# Nanobody variants against a VOC domain-containing protein

The binder covers a helical surface of a VOC domain-containing protein from Pseudomonadota, where proline, glycine, alanine and leucine lie among charged and polar side chains.

Target sequence: MAGTNRGAFHHIDLCVSDIEASIRVYGPVLEYMGYRRVSGGSGAEWDLPAEGRGASLGLIPCDPALKDHGYRRYAPGVQHIAWRAESREDVDRLHALLVEQGIKVLDPPAHYPQYSGDYYALFFEDPDGIKLEYAHTPGWL

Starting nanobody: QLQLVESGGGLVQAGGSMRLSCAASRNIENYSVGWHRQAPGKQRELVAKILFTVTEYADSVKGRFTISRDNTKNTVYLQMNSLKVEDTAVYYCAAFDFDTAQLYWGQGTQVTVSS

All structures and binding outcomes here are computational estimates, and none has been measured. Numbering runs sequentially along each chain, without an antibody scheme. Mutations are always in the binder, and each variant is compared with the current lead, initially the starting design.

Problem 1. What follows from E to K at position 29, N to G at 30, T to S at 53 and A to P at 101? Only T53, in CDR2, has steady contacts, hydrogen bonding to target E31 and resting against it. Solution: The variant scores far below the start, with no reliable pose. Glycine and proline may alter the loops, but no single mutation can be blamed.

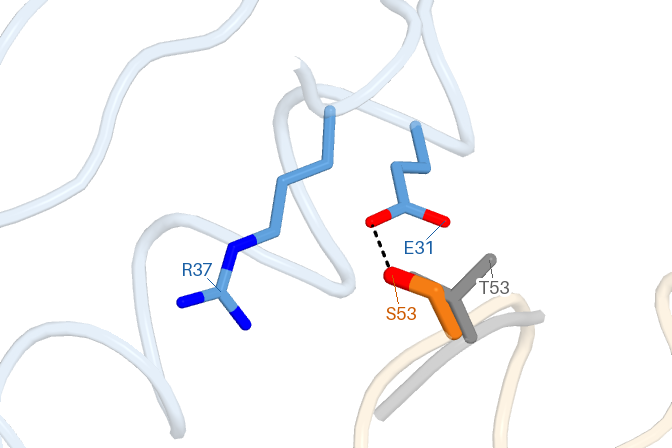
T to S at position 53 near target E31 and R37, with the old side chain gray, the new orange and the target blue. Throughout, dashed lines are the polar contacts of just the one model drawn; the text goes by what most predictions agree on, which may be fewer bonds.

Problem 2. How do L to Q at position 51, V to S at 54 and D to W at 99 fare? L51 contacts target P28, L97 and Q101, V54 covers target G27 and P28, and D99 forms a salt bridge with target R93. Solution: They are expected to hurt greatly. No dependable placement emerges, plausibly because two nonpolar contacts and a charge pair go together.

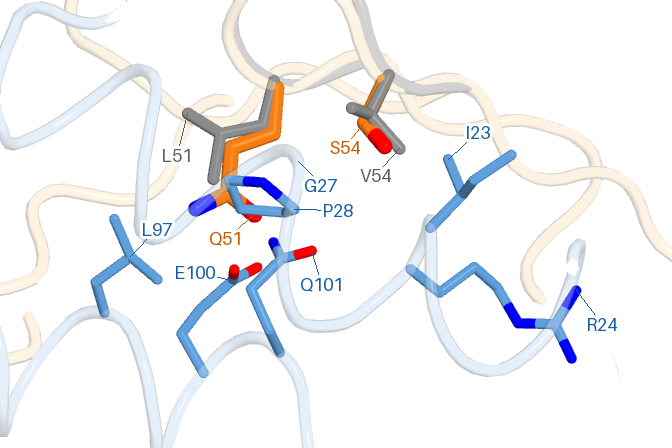
L to Q at position 51 and V to S at 54, overlaid on the earlier pose near target G27, P28 and L97.

Problem 3. What about Y to M at position 31, E to N at 56 and Q to E at 102? Only E56 has a steady partner, target R24. Solution: This variant scores above the start and becomes the current lead. N56 merely grazes target R24, while binder K49 gains a hydrogen bond to the target's E100 backbone and binder F96 meets target A96. The benefit may be indirect.

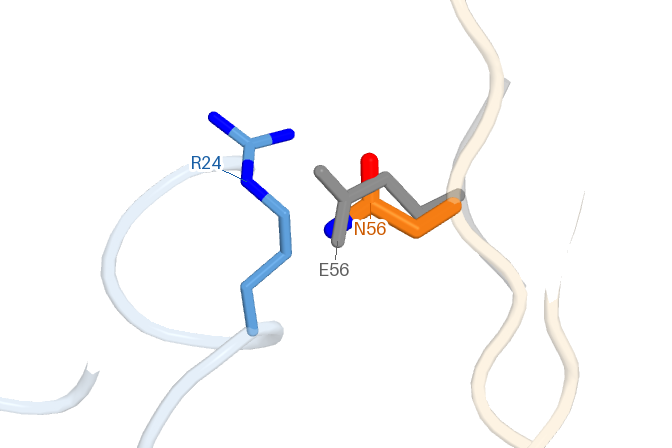
E to N at position 56 beside target R24.

Problem 4. Binder L51 lies against target P28, L97 and Q101, and binder F52 against target P28, E31 and Y32. What happens with L to F at position 51 and F to L at 52? Solution: The swap underperforms badly in silico and yields no trustworthy pose. Composition is unchanged, so shape probably matters as well as hydrophobicity.

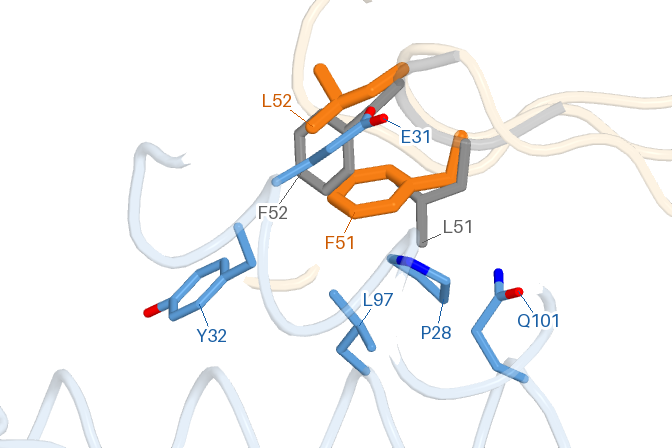
L to F at position 51 and F to L at 52 near target P28, Y32 and L97.

Problem 5. What comes of E to K at position 29, N to E at 56 and F to V at 96? E29 has no steady partner, N56 brushes target R24, and F96 in CDR3 covers target A96 and E100. Solution: The result falls far below the current lead, with its placement uncertain. Valine may be too short to replace the ring, although the charge reversal at 29, shared with variant 1, could contribute.

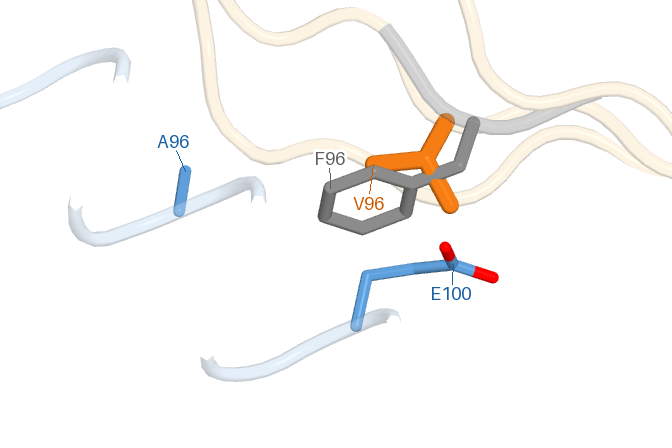
F to V at position 96 beside target A96 and E100.

Problem 6. Consider T to S at position 53, N to E at 56, A to P at 101 and E to Q at 102. T53 engages target E31, N56 skims target R24, and the others lack steady contacts. Which way does this go? Solution: It underperforms in silico. S53 keeps the hydrogen bonds but loses the packing, probably for want of threonine's methyl group. E56 has no steady partner, P101 grazes target A96, and binder K49 loses its hydrogen bond, so several small losses may add up.

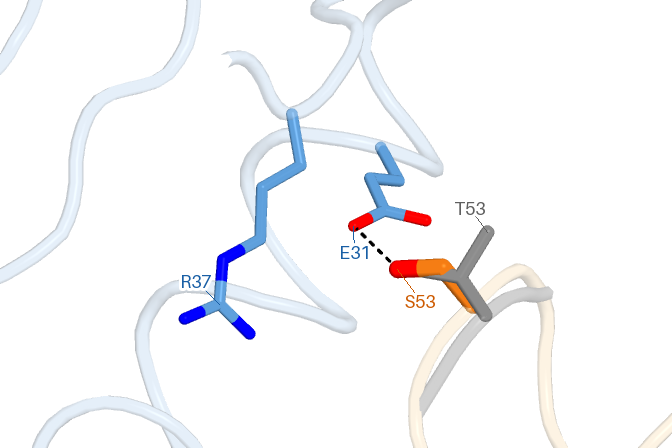
T to S at position 53 with target E31 and R37.

Problem 7. Binder F98 rests on target A96, L97 and E100, while binder L103 has no steady contact. What do F to I at position 98 and L to Y at 103 do? Solution: The pair outperforms the current lead in silico and is carried forward. I98 meets target Y32, R93 and L97, and Y103 reaches target E100. The larger tyrosine may extend the interface, though neither mutation is tested alone.

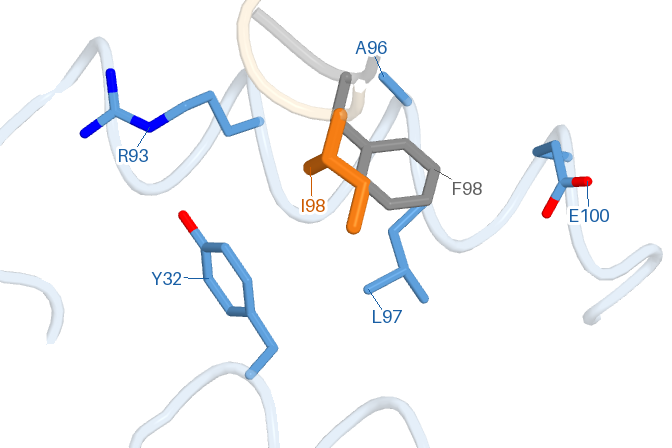
F to I at position 98 among target Y32, R93, A96 and L97.

Problem 8. How about F to L at position 52 and T to H at 53? F52 touches target P28, E31 and Y32, and T53 hydrogen bonds to target E31. Solution: This scores far below the current lead, without a convincing pose. Leucine lacks the flat ring, and histidine may be too bulky to reproduce threonine's bonding.

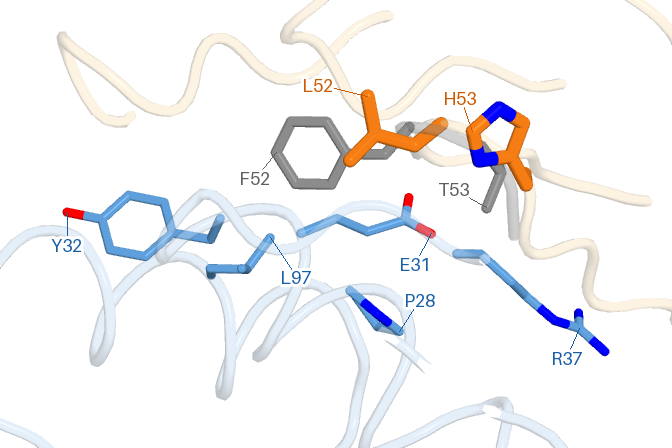
F to L at position 52 and T to H at 53 near target P28, E31 and Y32.

Problem 9. Take V to M at position 54, N to R at 56, I to F at 98 and E to K at 102. V54 now touches target I23, R24, G27 and P28, N56 target R24, and I98 target Y32, R93 and L97, while E102 has no steady partner. What results? Solution: The variant scores above the current lead and replaces it. R56 hydrogen bonds to the backbone of target R24 and Q101, and to that glutamine's side chain. M54 covers target I23, G27 and P28, F98 covers target A96 and L97, and K102 stays free. Arginine's reach may outweigh two lost contacts, binder S32 with target Q101 and binder F52 with target P28, but its effect is not isolated.

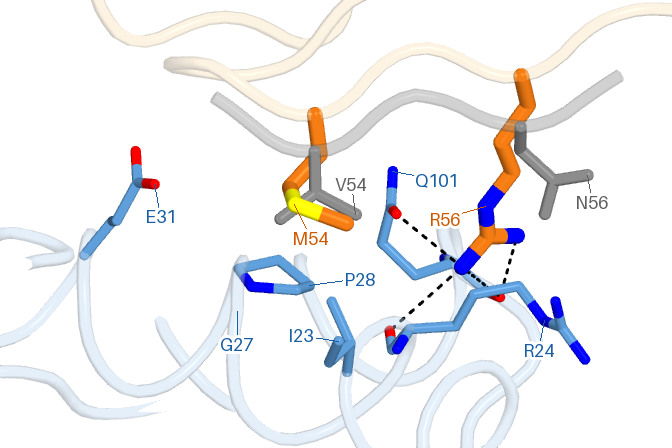
V to M at position 54 and N to R at 56 near target I23, R24, P28 and Q101.

Problem 10. Binder K49 forms a salt bridge and a backbone hydrogen bond with target E100, and binder D99 pairs with target R93. What follows K to N at position 49 and D to H at 99? Solution: These mutations are expected to hurt. Binder N49 and S32 hydrogen bond to target Q101, and H99 still leans on target R93, but this apparently cannot replace the salt bridges.

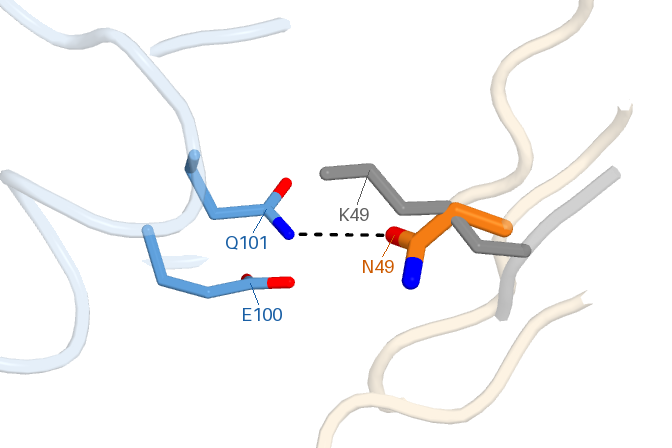
K to N at position 49 beside target E100 and Q101.

Problem 11. What of F to K at position 52 and Y to M at 103? F52 sits against target E31 and Y32, while Y103 both covers and hydrogen bonds to target E100. Solution: The variant underperforms severely in silico, and its pose is unresolved. Losing both rings and the tyrosine hydroxyl is a likely cause.

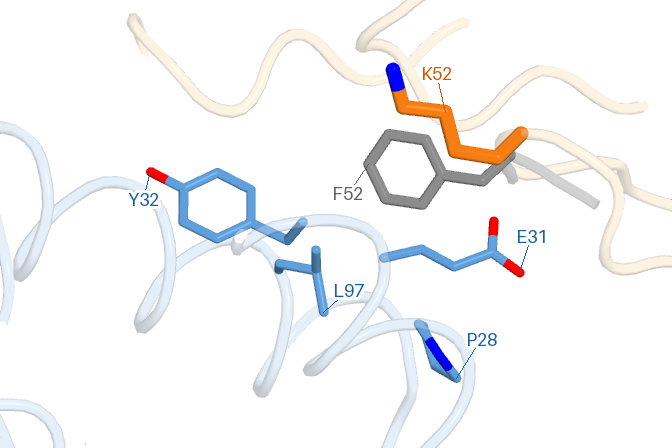
F to K at position 52, overlaid on the earlier pose near target E31 and Y32.

Problem 12. With binder F52 on target E31 and Y32, and binder D99 paired with target R93, how do F to W at position 52 and D to E at 99 compare? Solution: They score far below the current lead. W52 adds contacts with target P28 and L97, but E99 loses the salt bridge and scarcely reaches target R93. The longer acid may be misaligned, or the larger ring may shift the fit.

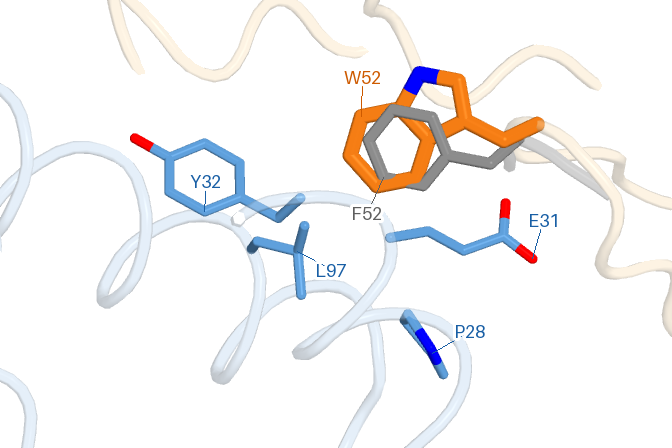
F to W at position 52 among target P28, E31, Y32 and L97.

Problem 13. What happens with M to V at position 54, R to E at 56 and A to G at 101? M54 covers target I23, G27 and P28, R56 bonds to target R24 and Q101, and binder A101 grazes target A96. Solution: The set is expected to hurt substantially. V54 misses target I23, and E56 and G101 have no steady contacts. Binder S32 and L51 regain target Q101 and P28 respectively, seemingly too little to offset losing arginine's hydrogen bond donors and methionine's reach.

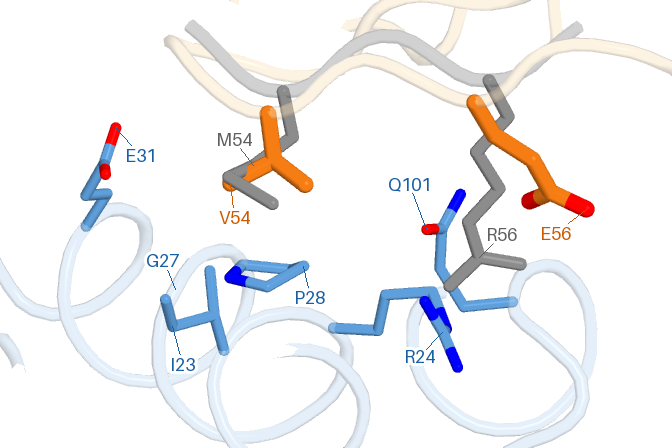
M to V at position 54 and R to E at 56 near target I23, R24 and Q101.

Problem 14. Binder N30 has no steady partner, K49 pairs with target E100, and F52 meets target E31 and Y32. Where do N to Q at position 30, K to R at 49 and F to K at 52 land? Solution: They score far below the current lead, with no credible pose. As in variant 11, lysine may be a poor substitute for the ring despite the nearby acid.

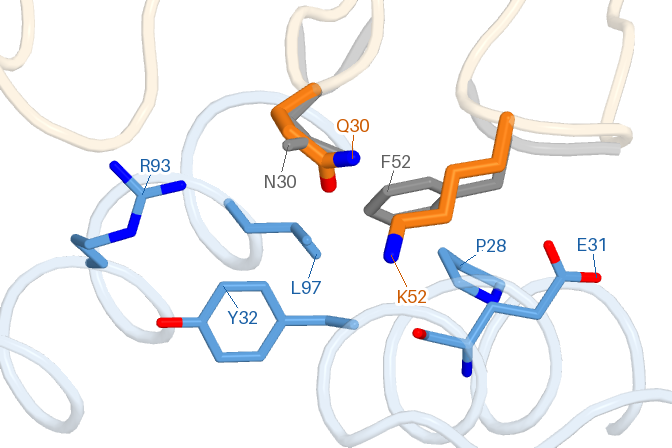
F to K at position 52 and N to Q at 30, overlaid on the earlier pose near target E31, Y32 and R93.

Problem 15. What do T to I at position 53 and F to I at 98 bring? T53 bonds to target E31, and F98 covers target A96 and L97. Solution: The pair underperforms heavily in silico and cannot be placed reliably. An earlier lead carries I98, so suspicion falls on losing threonine's hydroxyl.

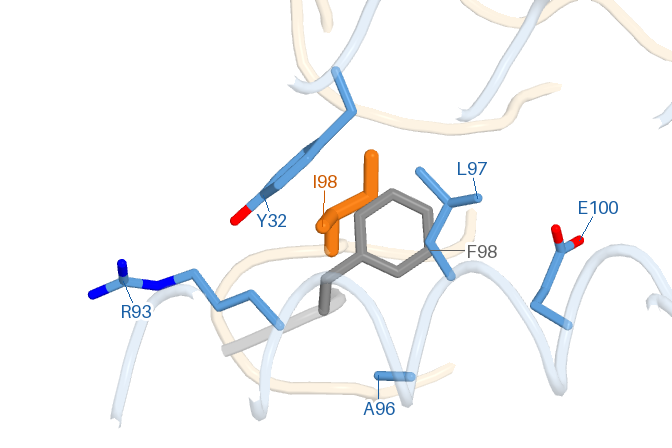
F to I at position 98 near target Y32, A96 and L97.

Problem 16. Binder N30 lacks steady contacts, and binder F98 lies on target A96 and L97. How do N to W at position 30 and F to E at 98 perform? Solution: They are expected to hurt markedly. W30 reaches target Y32, E98 touches target R93 and L97, and binder F96 gains target L97. These contacts do not explain the drop, though burying a charge beside leucine might.

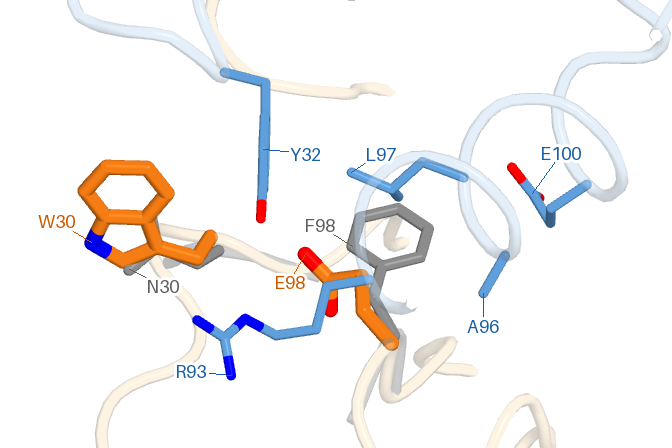
F to E at position 98 and N to W at 30 near target Y32, R93 and L97.

Problem 17. What about K to N at position 49, L to Y at 51 and T to K at 53? K49 engages target E100, L51 target L97 and Q101, and T53 target E31. Solution: The variant scores far below the current lead, with no settled pose. Lost polar bonds and crowding at 51 could each contribute.

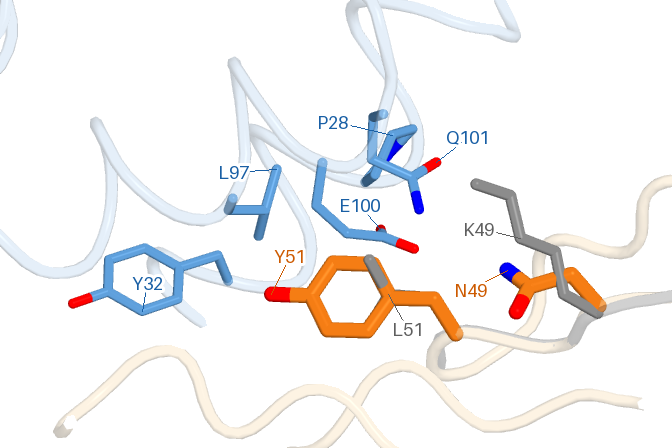
L to Y at position 51 and K to N at 49, overlaid on the earlier pose near target L97, E100 and Q101.

Problem 18. Binder L51 touches target L97 and Q101, F96 target A96 and E100, and Y103 target E100. What follows L to I at position 51, F to R at 96 and Y to T at 103? Solution: This combination greatly underperforms in silico, leaving the pose in doubt. Removing both rings around target E100 may be responsible, as may isoleucine's different branching.

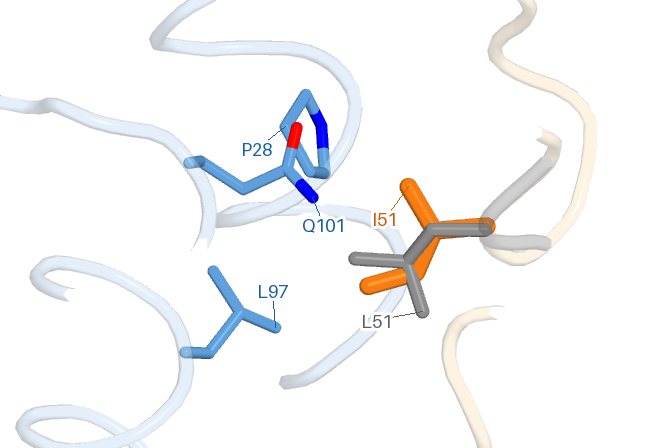
L to I at position 51 beside target P28, L97 and Q101.

Variant 9 is the best overall and scores far above the start. It differs from that design by carrying M31, M54, R56, K102 and Y103.

Final sequence: QLQLVESGGGLVQAGGSMRLSCAASRNIENMSVGWHRQAPGKQRELVAKILFTMTRYADSVKGRFTISRDNTKNTVYLQMNSLKVEDTAVYYCAAFDFDTAKYYWGQGTQVTVSS

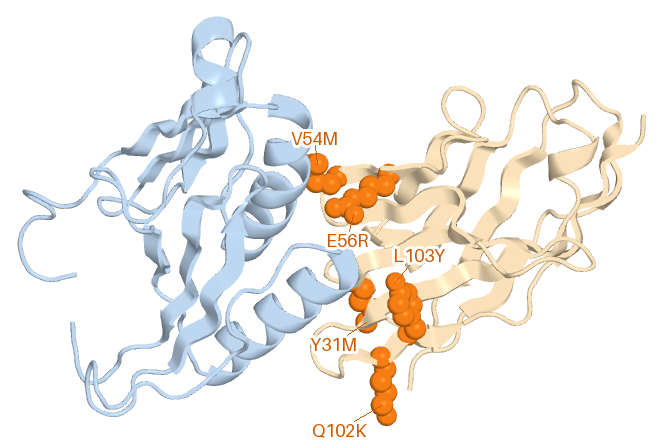
The final complex, with the target pale blue, the binder pale orange and side chains that differ from the start as orange spheres.

The predictions favor a binder with a closely fitted nonpolar center. In CDR2, that means leucine at 51 against target L97, phenylalanine at 52 against target E31 and Y32, and methionine at 54 over target I23, G27 and P28. In CDR3, it means rings at 96 and 103 around target E100, and a hydrophobic residue at 98 against target L97.

Around this center, they favor matched polar partners: binder S32 and K49 for target E100, binder T53 for target E31, binder R56 for target Q101 and the R24 backbone, and binder D99 for target R93. They disfavor variants that replace L51, F52, T53 or F96, break the salt bridges, or put an acid at 56 or 98. Because every variant combines mutations, these preferences for single positions remain inferences.